Target, an AraC family transcriptional regulator from Bacteroidales: MAKYNITPKKEKNARYQTLLSEETKDRLRDEILRIVVTEGKYKDKDYNTRKLAEDLHTNSRYVSAVCATRFHKNYPELVNDYRVNDAMSLLTDKRYLNMTIEDIAEMAGFSTRQSFYSNFYKRLGVTPRQYRLDHITK

Starting design, a 71-residue minibinder: HLSPTEQREDPFDKLYYRLNRINELIKKGKELNAKEIEKFKKEFFDILEKSKLSESDKNELRRQIKDVLAQ

Co-folded model of the target and the binder:
Amino acid sequence: MAKYNITPKKEKNARYQTLLSEETKDRLRDEILRIVVTEGKYKDKDYNTRKLAEDLHTNSRYVSAVCATRFHKNYPELVNDYRVNDAMSLLTDKRYLNMTIEDIAEMAGFSTRQSFYSNFYKRLGVTPRQYRLDHITK
Amino acid sequence: HLSPTEQREDPFDKLYYRLNRINELIKKGKELNAKEIEKFKKEFFDILEKSKLSESDKNELRRQIKDVLAQ
């Protein structure tokens, strides 16, 4: 099979794409944390992967790859983890003990009660009301 | 000491907990006989239909019980 040869240039290009990809992934990870967490975009119900990719001047495929490889989560999971963190604090804050679970979900950035319950239960193994009652009675 | 809001019945929370509890048992291989399944359904729908939950919440809970019991 004398007709097929792999040129050194194609091999060099594959190496450069690999190296740039890892450095790009690290840069994108830091930018995602800044926009989503520091700037509080996890609270914005309309801020999705597409808008994040636009703000980062990249595409949703790369954003998803960075979430998977650097956060070990997809983008909705990343966002919802921060929302659940806020909800845990709100549920047990003495200033908000008169607020309904539904109001707490909205304050934490969840669009529906079902989404709030599924993410909260998946993470903590209890319902939001059980969590609140457990912390009040201790 | 609980406030009036903290003491109120919460039908969504109650039904959601019951669904996840039975789903966990089924996934662990627990076999429920027909009487247990019918009792669960009767109690679930009795709470659901008497509740003042929105139709959106009710429909989501109806979907979930269907999925849990069909597995």

The target site combines a helical face (Arg113, Gln114, Tyr117, Ser118, Tyr121) with nearby Thr127 and Arg129. The binder's first helix lays Phe12, Asp13 and Tyr16 across it, while Asp57 on the third helix pairs with target Arg113. Residues numbered above 71 belong to the target, and all others named here belong to the binder. All structures and binding outcomes are predicted, not measured.

## Mutant 1

What do L32K, in a loop, and K41R and K42D, on the second helix, do? Predicted binding is essentially unchanged. None of these positions holds a target contact before or after. The binder shifts, gaining a salt bridge from Asp10 to target Arg113 but losing hydrogen bonds from Asp13, which may offset it. The starting design remains the parent sequence.

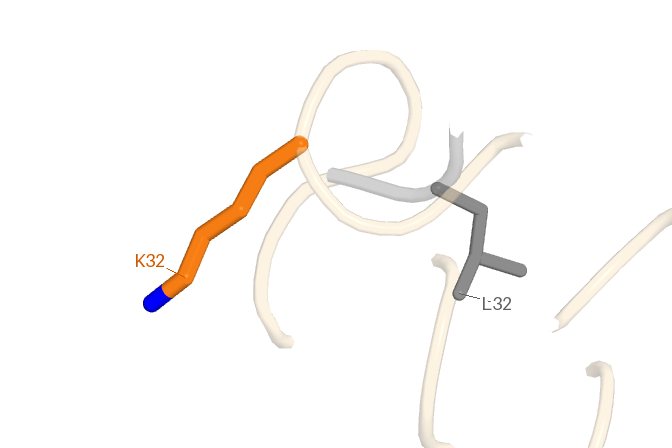
L32K, with the old binder laid onto the new pose, shows the old side chain in gray and the new in orange; target residues, blue in close-ups, are too distant to appear. These views use one predicted model apiece and draw its polar contacts as dashes; a bond that most other predictions lack is treated as absent in the text.

## Mutant 2

How do F12E and D57R affect the design? Computed binding drops sharply, and no reliable complex emerges. In the parent sequence, Phe12 rests against target Arg113, Gln114 and Tyr117, and Asp57 forms a salt bridge with Arg113. Glutamate probably fills the ring's place poorly, while arginine would face another positive charge.

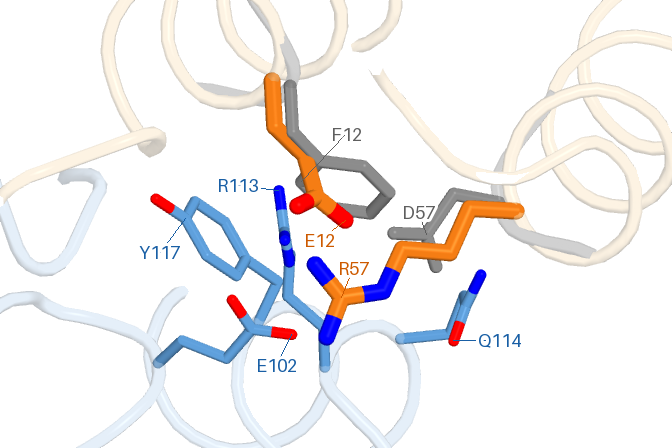
F12E and D57R are laid onto the earlier pose beside target Glu102, Arg113, Gln114 and Tyr117.

## Mutant 3

Do H1I and T5Q, near the N-terminus, and S56H, on the third helix, make a difference? Predicted affinity stays about level, and the parent sequence stands. Thr5's contact with target Asn98 and Ser56's faint touch on Gln114 disappear, suggesting that neither matters much. Position 1 has no lasting contact either way.

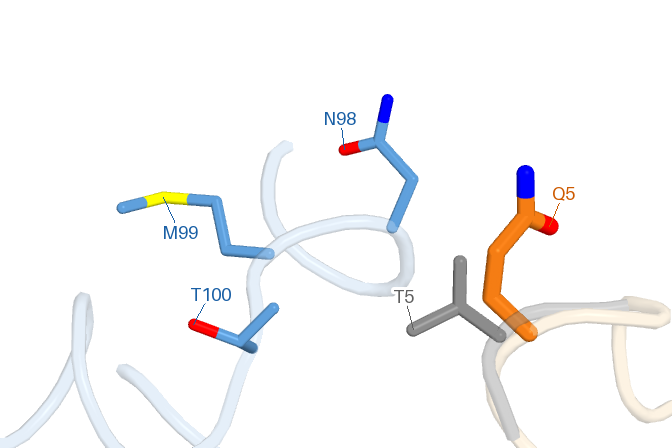
T5Q appears with target Asn98, Met99 and Thr100.

## Mutant 4

What follows from T5I on the first helix and E60D on the third? Predicted binding is improved, and both changes enter the parent sequence. Ile5 gives up the contact with target Asn98, while the shorter Asp60 keeps the negative charge and still lies against Gln114. These contacts do not explain the gain.

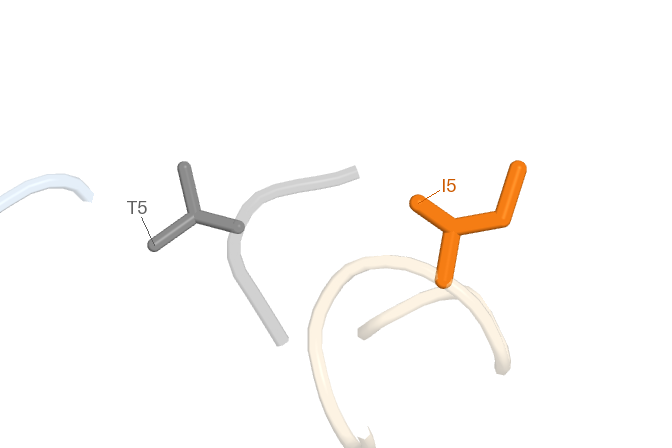
T5I is shown with the old binder laid onto the new pose and no target residue in range.

## Mutant 5

How does the first helix take E6V, D10E and D13L? This mutant is predicted to bind far more weakly. Positions 6 and 10 lose target Arg129. Asp13 hydrogen-bonds to Tyr117, Thr127 and the Arg129 backbone, which a leucine side chain cannot do. The binder settles differently, with Leu13 against target Tyr82 and Arg123, plausibly because its polar anchoring is gone.

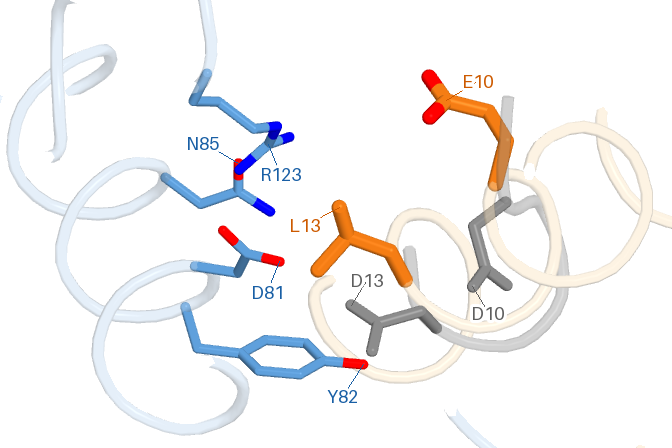
D13L and D10E, with the old binder laid onto the new pose, appear near target Asp81, Tyr82, Asn85 and Arg123.

## Mutant 6

What happens when E6D and F12A shorten two first-helix side chains? Predicted affinity decreases greatly. Position 6 loses its backbone hydrogen bond to target Arg129. Ala12 still meets Arg113 but no longer Gln114 or Tyr117, and binder Tyr16 leaves Tyr121 for Arg113. Lost bulk at position 12 may drive this rearrangement, though E6D could contribute.

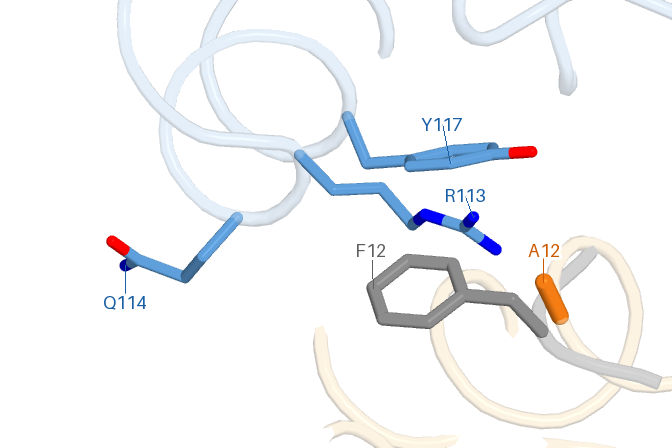
F12A is shown with target Arg113, Gln114 and Tyr117.

## Mutant 7

What comes of exchanging aromatics with F12Y and Y16F, alongside D57K? The combination is computed to be strongly unfavorable, with no dependable placement of the binder. Lys57 would replace the salt bridge to target Arg113 with repulsion. Phe16 lacks the hydroxyl that likely bonds Tyr16 to the Ser118 backbone, and Tyr12 adds one at a packed position. Any of these could be responsible.

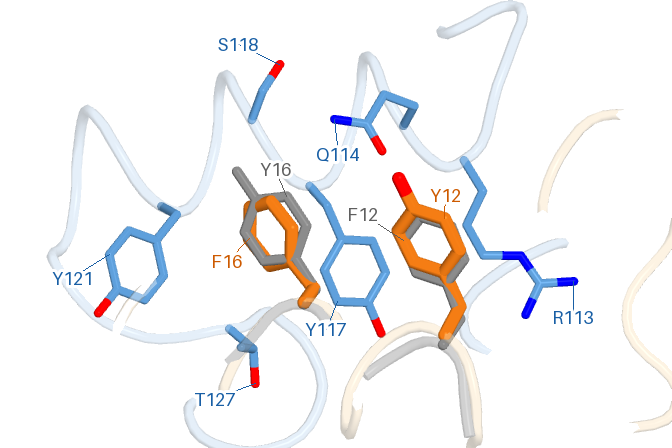
Y16F and F12Y are laid onto the earlier pose among target Arg113, Gln114, Tyr117, Ser118 and Tyr121.

## Mutant 8

How does the binder fare with Q7D, Y16A and D57G? Predicted binding is greatly reduced, and the pose becomes uncertain. Gln7 only grazes target Arg129, so the other changes are likelier causes. Alanine removes the ring lying against Tyr117, Ser118 and Tyr121, while glycine removes the partner of Arg113 and may loosen the third helix.

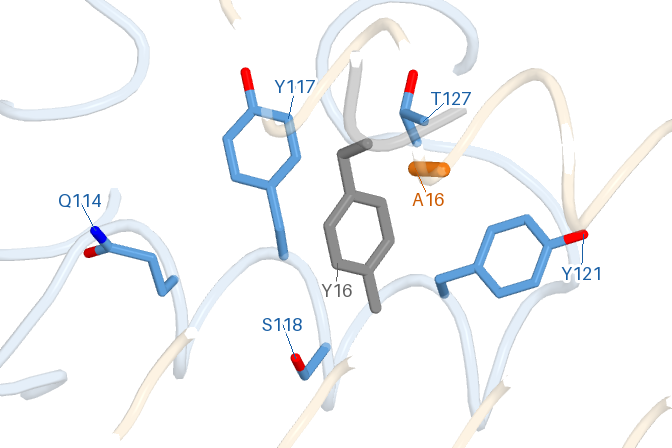
Y16A appears with target Gln114, Tyr117, Ser118, Tyr121 and Thr127.

## Mutant 9

What about Y17W on the first helix, with D60E and Q64L on the third? Computed binding goes down steeply, leaving no trustworthy new contacts. Tryptophan may crowd the spot where Tyr17 meets target Thr127 and Gln130, and leucine cannot reproduce Gln64's hydrogen bond to Gln114. D60E restores the starting residue, also beside Gln114.

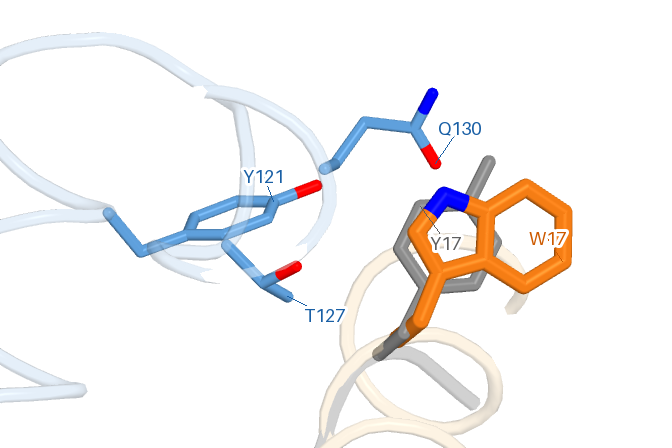
Y17W is drawn with target Tyr121, Thr127 and Gln130.

## Mutant 10

Where do P11V, in the first helix, and E31K, in a loop, lead? Predicted affinity increases, and both are carried forward. Neither position holds a target contact before or after, but the binder shifts. Arg8 gains a salt bridge to target Glu102, despite nearing the like charge of Arg113, and Glu9 meets Thr100. Meanwhile Glu6 loses its hydrogen bond to Arg129, Asp13 its bond to Tyr117, and Phe12 its contact with Gln114. Removing a proline may let the helix reseat, although the changes are not tested separately.

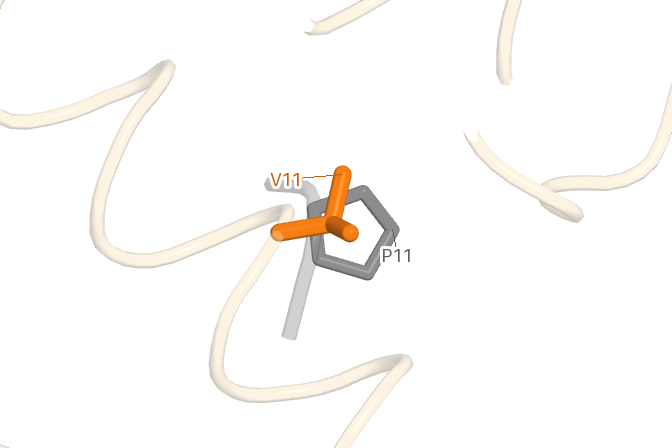
P11V has no target residue close enough to draw.

## Mutant 11

What is the effect of F12I, L32K and Q64E? The mutant is predicted to bind more tightly and becomes the parent sequence. Ile12 reaches target Tyr117 as well as Arg113, whereas Phe12 in the shifted pose meets only Arg113. Binder Tyr16 also gains a hydrogen bond to Arg113. Glu64 stays against Gln114, and Lys32 remains off the interface. A branched hydrophobic side chain may suit this pose, but the gain belongs to the set.

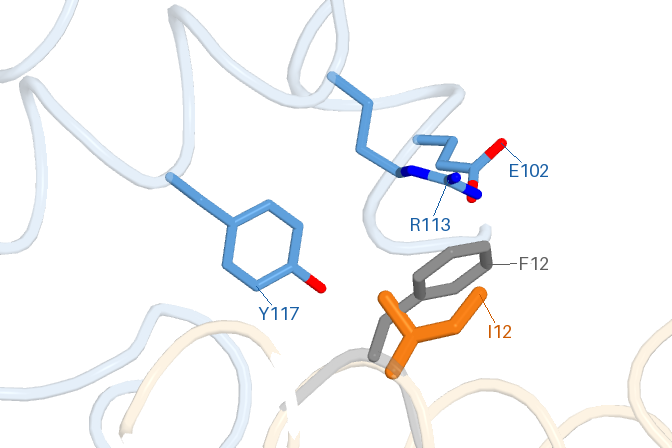
F12I is shown beside target Glu102, Arg113 and Tyr117.

## Mutant 12

How do two first-helix leucines, E9L and Y16L, perform? Predicted binding falls far below that of the parent sequence, with no clear docking arrangement. Glu9 lies against target Thr100 and Ile101 and hydrogen-bonds to the Ile101 backbone. Tyr16 bonds to Arg113 and also touches Gln114 and Tyr117. Leucine offers neither polar groups nor a flat ring, which probably explains the loss.

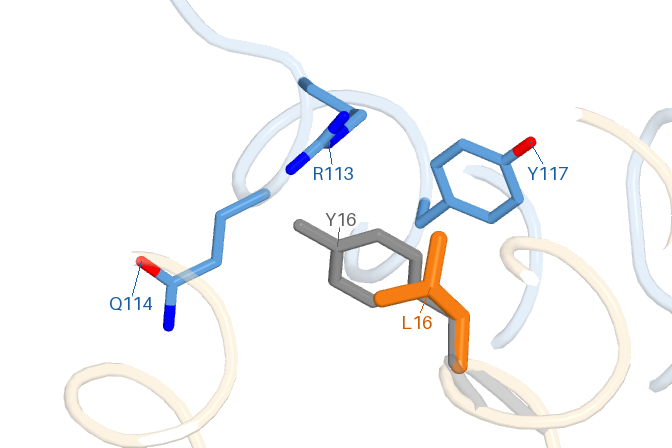
Y16L is laid onto the earlier pose with target Arg113, Gln114 and Tyr117.

## Mutant 13

What do L2Y, E9T and E64T bring? They are computed to be highly unfavorable, and the binder's position is unresolved. Leu2, in the N-terminal loop, only brushes target Arg129. Threonine may be too short to replace Glu9 at Thr100 and Ile101, or Glu64 at Gln114, and it is less suited to helices.

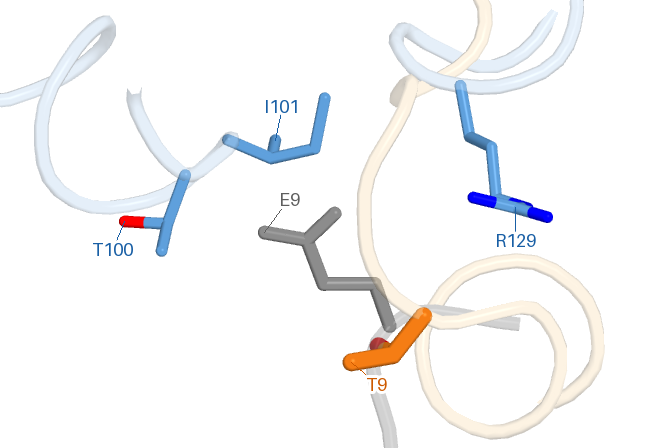
E9T is laid onto the earlier pose near target Thr100, Ile101 and Arg129.

## Mutant 14

How does the first helix respond to E9D, D13N and Y17H? Predicted affinity decreases steeply, with no convincing complex. Asp9 keeps its charge but may fall short of the target's Ile101 backbone. Asn13 removes a charge where Asp13 bonds to Thr127 and the Arg129 backbone, and His17 offers a smaller ring to Tyr121 and Thr127. Even chemically similar replacements can evidently be costly together.

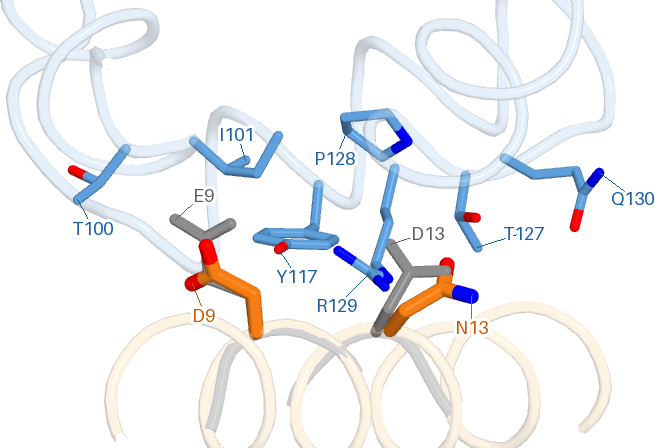
D13N and E9D are laid onto the earlier pose amid target residues including Thr100, Ile101, Thr127 and Arg129.

## Mutant 15

What results from E6D and N20G on the first helix, plus D57S? Computed binding goes down by a wide margin. Asp6 gains a salt bridge to target Arg129, but Asp10 and Asp13 lose contacts there. Gly20 lacks Asn20's hydrogen bond to the Tyr117 backbone and scarcely reaches Tyr121, while Ser57 gives up the Arg113 salt bridge. The losses appear to outweigh the new pairing.

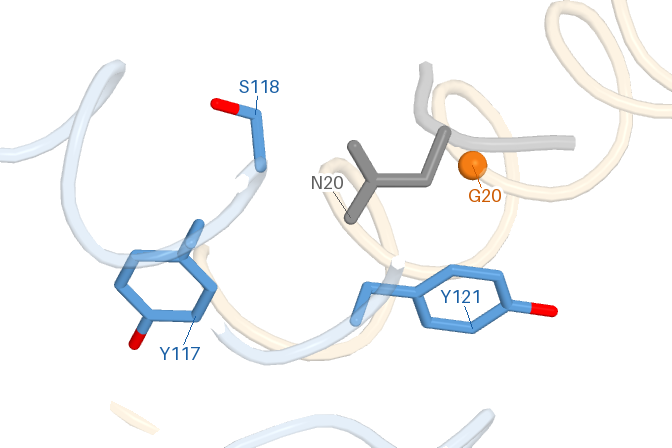
N20G appears with target Tyr117, Ser118 and Tyr121.

## Mutant 16

How do E9K and R21N, both on the first helix, turn out? Predicted binding is much reduced, and no pose can be trusted. Arg21 only skims target Tyr121, so suspicion falls on Lys9, whose side chain cannot accept a hydrogen bond from the Ile101 backbone as glutamate can. A role for R21N remains possible.

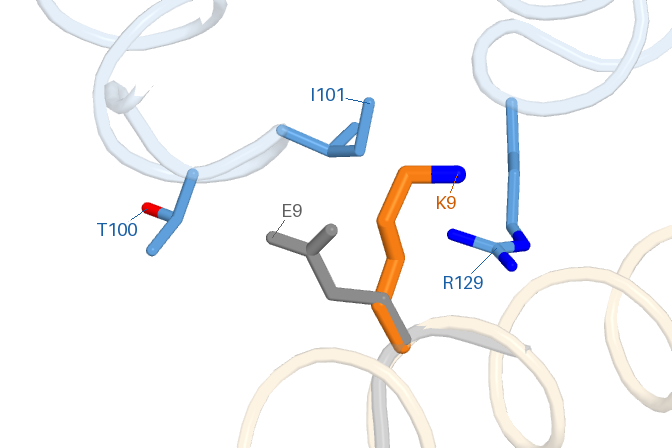
E9K is laid onto the earlier pose beside target Thr100, Ile101 and Arg129.

## What the target wants

Mutant 11 is the best design overall, with predicted binding far above that of the start. It carries T5I, P11V, F12I, E31K, L32K, E60D and Q64E.

Final sequence: HLSPIEQREDVIDKLYYRLNRINELIKKGKKKNAKEIEKFKKEFFDILEKSKLSESDKNDLRREIKDVLAQ

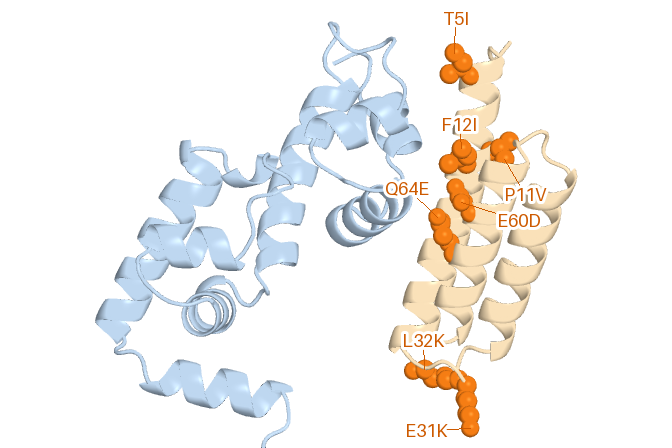
The final complex shows the target in pale blue and the binder in pale orange, with side chains that differ from the start as orange spheres.

The predictions favor a first helix that is acidic where it meets target Thr100, Ile101, Thr127 and Arg129. Binder Glu9 reaches the Ile101 backbone, Asp10 pairs with Arg129, and Asp13 bonds to Thr127 and the Arg129 backbone. Beside them, positively charged Arg8 pairs with target Glu102.

Along the target's helical face, the models favor a substantial hydrophobic residue such as isoleucine at binder position 12, tyrosines at 16 and 17, and hydrogen-bonding side chains at 20 and 24, where asparagine engages the Tyr117 backbone and glutamate engages Tyr121. On the third helix, they favor Asp57 opposite Arg113 and a long polar residue at 64 against Gln114. Valine in place of proline at 11 may help indirectly.

The predictions disfavor combinations that replace Glu9, Asp13, Tyr16 or Tyr17, put alanine or glutamate at 12, strip the side chain from 20, or remove the negative charge at 57. Because every mutant combines changes, these preferences for individual positions remain inferences.